Side-chain swaps in a minibinder against a DUF6455 protein

The target is a DUF6455 domain-containing protein from Rhodobacterales.

Target sequence: MGIFSKVFNSSDLVSGMARRLGADIASDLLENPDMNATNMRSLVIRCAACRDQEGCAALQQGRAHLDHAPDYCMNKDYLEHLARG

Starting binder: HLSYREELEKAYLTVLAAVPLSADDAYRELRRMREENGLSEEDFERLLEAEMEEFRRFIRENFPLAMEDPVFRRVLEESIREIERMVREAWRAD

In silico complex, binder last:
Amino acid sequence: MGIFSKVFNSSDLVSGMARRLGADIASDLLENPDMNATNMRSLVIRCAACRDQEGCAALQQGRAHLDHAPDYCMNKDYLEHLARG
Amino acid sequence: HLSYREELEKAYLTVLAAVPLSADDAYRELRRMREENGLSEEDFERLLEAEMEEFRRFIRENFPLAMEDPVFRRVLEESIREIERMVREAWRAD
């Protein structure tokens, strides 16, 4: 898988968590990728630093919806705020 | 099986984050090779170009629908240039 698998896996977890929380990150990103690049990059960097990516993946496999991100999620505040907003 | 919108989202997330994360990993790999075997400037450039072609292939294989989007293709190539700049800067400073 090479040196790109960590960033790929982290991006997948960010996207999946956002979907389950109802946070629409795609609307901001896809309409203005240059302006939103820093925010989107930060989501993945924070997820790459997460202490329990395996638990996050398992949680996502078992749930189509979440009211809250797990307490260990480095993106919890950002994604929950976006979902409410 | 992801929709086009979901694939494009993941593709952008991956490519944008690869700039800091994958550049660091690529530099460490090339530095290790220099320390173990020595690398000419020419060998370094050849290996960096090969690594970036591997990244393009990885993106094409994982995000084929995103590769049809010209805005995404521009962002991919801009990101690759930025990765190359970062790795070259680190290699020459070392």

All structures and effects described here are computed predictions, not measurements.

1. R5K/L13I alters binder helix 1, where Arg5 forms a salt bridge with target Asp24 and Leu13 touches target Ser11, Met40 and Val44. This candidate is expected to bind far less tightly than the starting design, which remains the current lead. Lys5 keeps the bridge and Ile13 adds contacts, but hydrogen bonds to target Ser11 and Ser15 disappear. Isoleucine's branching near the backbone may displace the helix, though neither swap is isolated.

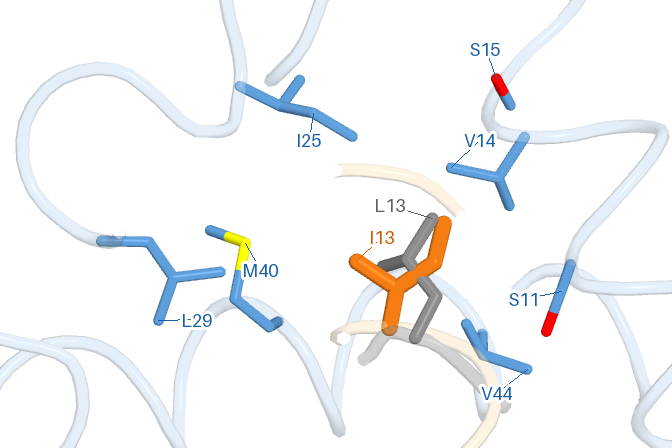
L13I, with the old side chain gray, the new orange, and target residues including Ser11, Met40 and Val44 blue. Each close-up shows one of several predicted models, with close polar atoms joined by dashes; the text counts only contacts that most of the models share.

2. L21M replaces a helix 1 leucine lying against target Val7 and Ile45. Once it is made, the predicted interaction is strengthened, and this becomes the current lead. Met21 also reaches target Lys6 and Ala48, so its flexible length may help in this background.

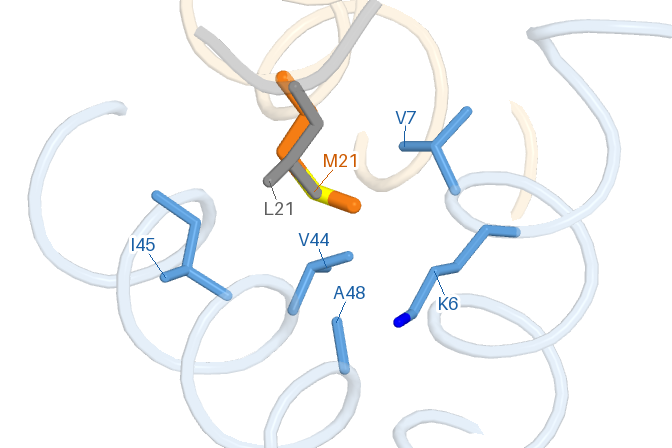
L21M beside target Lys6, Val7, Ile45 and Ala48.

3. T14N/M21I changes that methionine and helix 1's Thr14, which hydrogen-bonds to target Ser11. With both swaps, modelled affinity falls sharply, and they are dropped. Asn14 bonds to the backbone of target Phe8 instead, while Ile21 reaches only target Val7 and Ile45. Either the lost Ser11 bonds or the altered packing could be responsible.

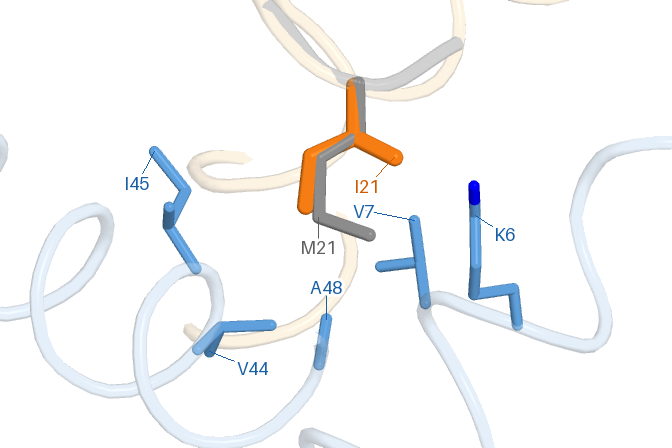
M21I near target Val7, Val44 and Ile45.

4. A26V enlarges a helix 1 alanine that only grazes target Ile3. The binder is expected to bind more tightly, and the swap is kept. Val26 meets target Phe4, probably burying more of that hydrophobic ring.

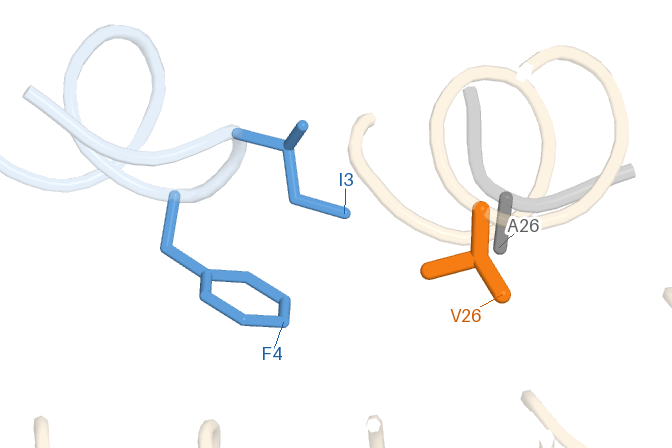
A26V with target Ile3 and Phe4.

5. N62L replaces a helix 2 asparagine resting against target Phe8. The computed interaction is undermined, so Asn62 stays. Leu62 still touches Phe8, but binder contacts elsewhere with target Ile3, Phe4 and Pro33 are lost as others form. This rearrangement may outweigh the added hydrophobicity.

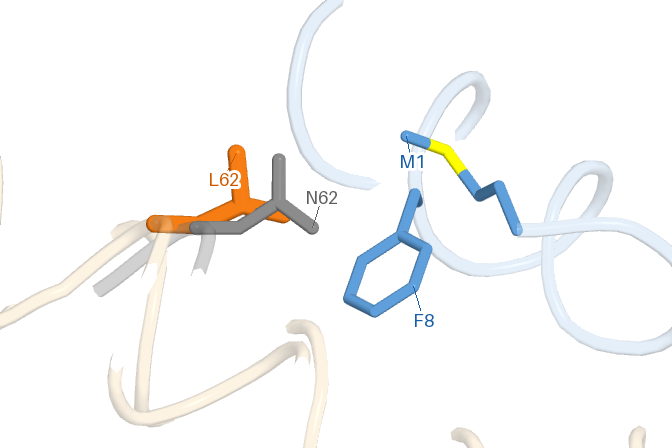
N62L with target Met1 and Phe8.

6. E78K reverses a negative charge on helix 4 that sits near the target's acidic Asp34. Predicted affinity stays about where it was, and the current lead stands. Lys78 makes a salt bridge with Asp34, perhaps too exposed to water to add much.

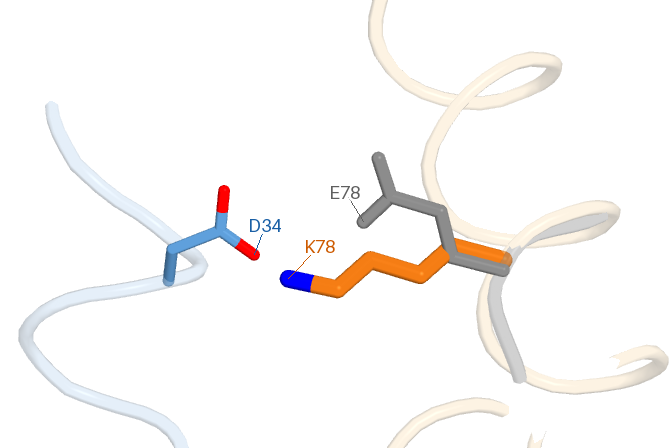
E78K beside target Asp34.

7. L16Y/V75W replaces helix 1's Leu16, which touches target Ala37 and Met40, and helix 4's Val75, which touches target Pro33. The candidate is expected to bind much less tightly and is set aside. Tyr16 adds target Pro33 and Trp75 adds target Asp34, while binder Leu13 and Met21 lose some packing. The rings may crowd each other around Pro33, or the tyrosine hydroxyl may fit poorly; their effects cannot be separated.

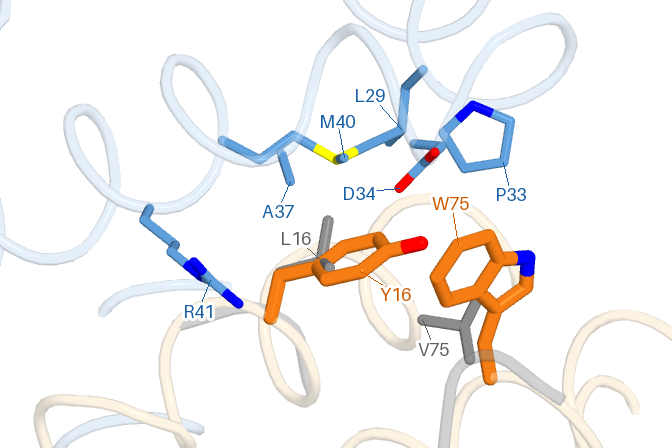
L16Y/V75W around target Pro33, Asp34, Ala37 and Met40.

8. Y12R removes a helix 1 ring lying across target Leu29, Leu30 and Pro33. The modelled interaction is roughly preserved, and Tyr12 stays. Arg12 hydrogen-bonds to target Asn36 and touches target Met40, which plausibly offsets the packing lost around Leu30 and Pro33.

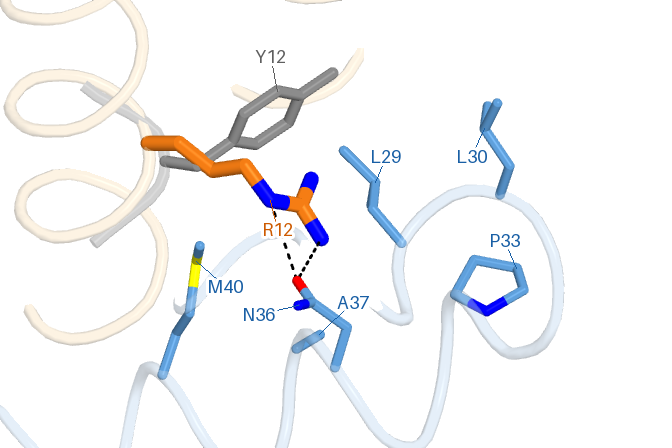
Y12R among target Leu29, Leu30, Pro33, Asn36 and Met40.

9. L13P swaps the helix 1 leucine seated against target Ser11, Met40 and Val44. Predicted affinity falls steeply, so Leu13 is retained. Pro13 touches only Met40, and binder Glu9 and Thr14 lose hydrogen bonds to the target. Proline lacks a backbone amide hydrogen and probably distorts the helix. The same bonds vanish in the Ile13 candidate, suggesting that leucine's shape matters.

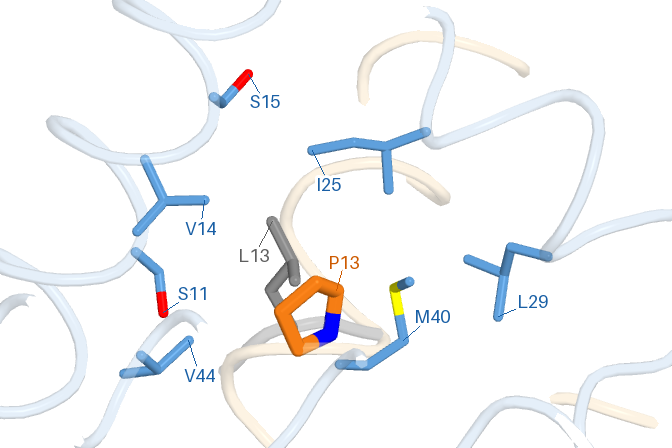
L13P facing target Ser11, Ser15, Met40 and Val44.

10. L16F/F58Q changes binder Leu16, next to target Ala37 and Met40, and helix 2's Phe58, next to target Phe4 and Phe8. The binder is expected to bind more tightly, and both swaps join the current lead. Phe16 adds target Pro33 and keeps a backbone hydrogen bond to target Arg41. Gln58 still meets both target rings, while binder Phe55 and Ile59 gain contact with Phe8. Fuller packing at either site could explain the gain.

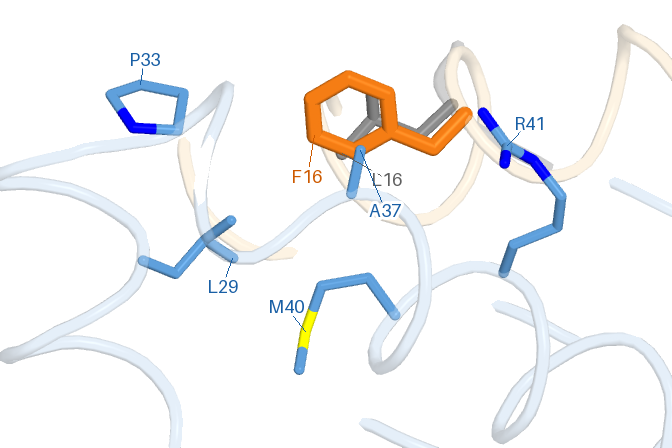
L16F with target Pro33, Ala37, Met40 and Arg41.

11. T14Y replaces the helix 1 threonine that hydrogen-bonds to target Ser11 and now touches target Val7 and Phe8. The predicted interaction is weakened, and Thr14 stays. Tyr14 reaches target Phe4 but gives up the Ser11 bonds, and binder Val26 loses Phe4. Asn14 also lacks those bonds, so a short hydroxyl side chain seems suited here.

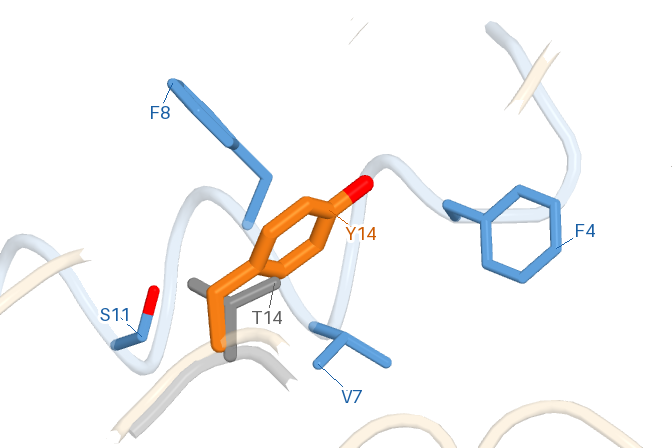
T14Y among target Phe4, Val7, Phe8 and Ser11.

12. M21L restores leucine where the binder's methionine spans target Lys6, Val7, Val44, Ile45 and Ala48. Computed affinity stays about level, and Met21 remains. Leu21 touches only Ile45, so the contacts do not explain the tie. Methionine's earlier advantage may depend on the surrounding sequence.

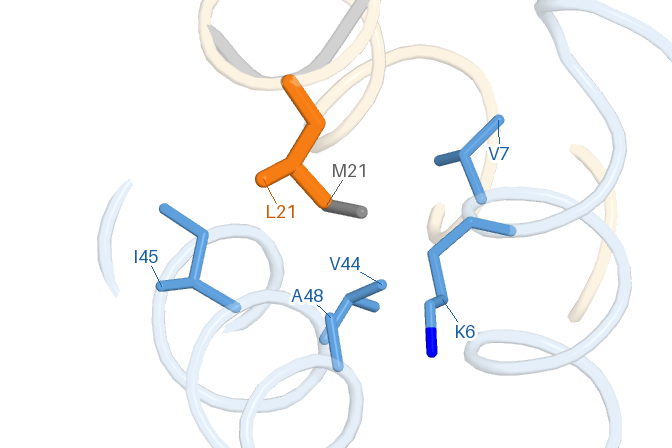
M21L near target Val7, Ile45 and Ala48.

13. F16I removes the helix 1 ring covering target Pro33, Ala37 and Met40. This candidate is expected to bind less tightly, so Phe16 is kept. Ile16 touches target Ala37 and Arg41 and retains the backbone bond, but misses Pro33 and Met40. It is probably too short to span this hydrophobic patch.

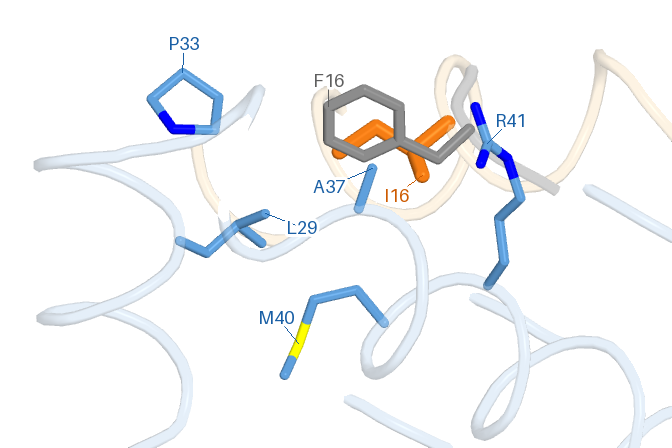
F16I with target Pro33, Ala37, Met40 and Arg41.

14. R5N/V26A shortens helix 1's Arg5, now against target Leu30, and Val26, against target Phe4. The modelled interaction is undermined, and neither swap is kept. Asn5 finds no stable partner, Ala26 merely brushes target Ile3, and binder Leu8, Tyr12 and Leu13 lose contacts. Valine's earlier benefit suggests that its removal contributes, while the share due to Asn5 is unknown.

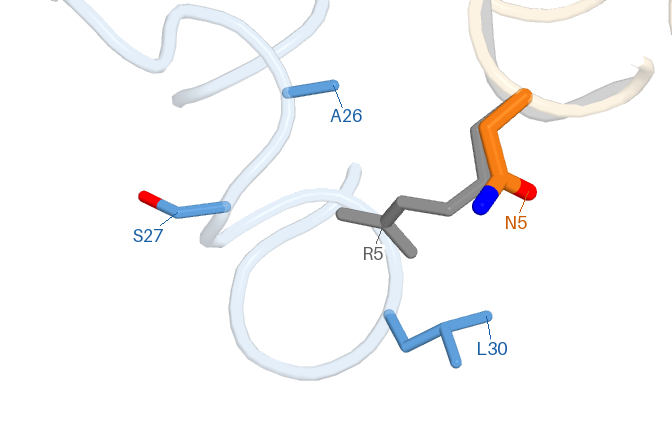
R5N near target Ala26, Ser27 and Leu30.

15. K10R replaces a helix 1 lysine that pairs with target Asp12, touches target Ser15 and lies near target Arg19. Predicted affinity is essentially unchanged, and Lys10 stays. Arg10 keeps the salt bridge and adds a hydrogen bond to Ser15, but remains close to the positive Arg19. The unchanged charge pattern may matter more than the extra bond.

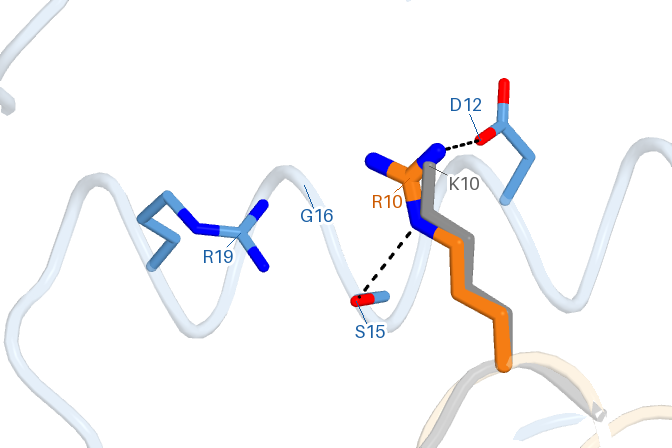
K10R beside target Asp12, Ser15 and Arg19.

16. M21N puts an amide where the binder's methionine meets target Lys6, Val7, Val44, Ile45 and Ala48. The binder is expected to bind less tightly, and the swap is dropped. Asn21 only skims Val7 and Ile45. Since leucine is tolerated with little contact, polarity on this greasy surface is the likelier problem.

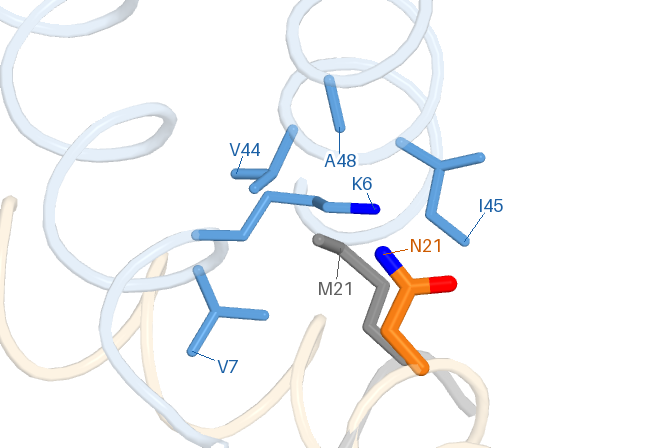
M21N near target Val7, Val44, Ile45 and Ala48.

The best design overall is candidate 10, which carries L16F/L21M/A26V/F58Q and is predicted to bind far more tightly than the start, with a confidently modelled interface.

Final binder: HLSYREELEKAYLTVFAAVPMSADDVYRELRRMREENGLSEEDFERLLEAEMEEFRRQIRENFPLAMEDPVFRRVLEESIREIERMVREAWRAD

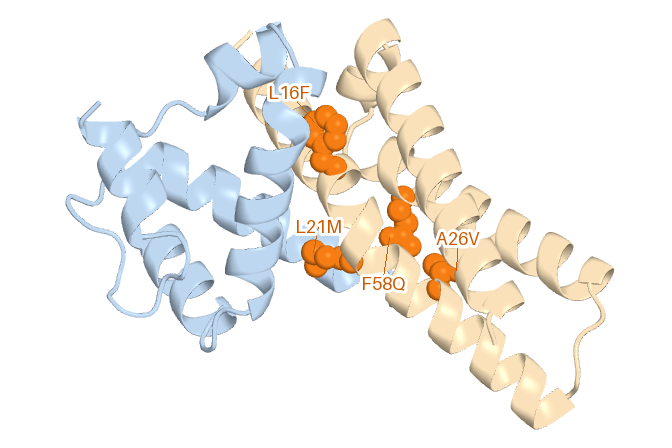
The final complex, with the target pale blue, the binder pale orange and side chains that differ from the start as orange spheres.

The predictions favor a binder whose first helix lays well-fitted hydrophobic side chains along the target. That means leucine at position 13 against target Met40 and Val44, phenylalanine at 16 across target Pro33, Ala37 and Met40, methionine or leucine at 21 by target Ile45, and valine at 26 on target Phe4. Binder helix 2 also covers Phe4 and Phe8, and here polar residues have a place: Gln58 is accommodated, and Asn62 is preferred to leucine.

They also favor keeping the hydrogen bonds from binder Thr14 to target Ser11 and from binder Glu9 to target Ser15. Either lysine or arginine at 10 pairs with target Asp12, while new polar contacts from binder positions 12 and 78 bring no clear predicted gain. The swaps to avoid are proline at 13, tyrosine at 14, isoleucine at 16, asparagine at 21 and leucine at 62. The pairs R5K/L13I, T14N/M21I, L16Y/V75W and R5N/V26A are also disfavored, though each swap's share remains uncertain.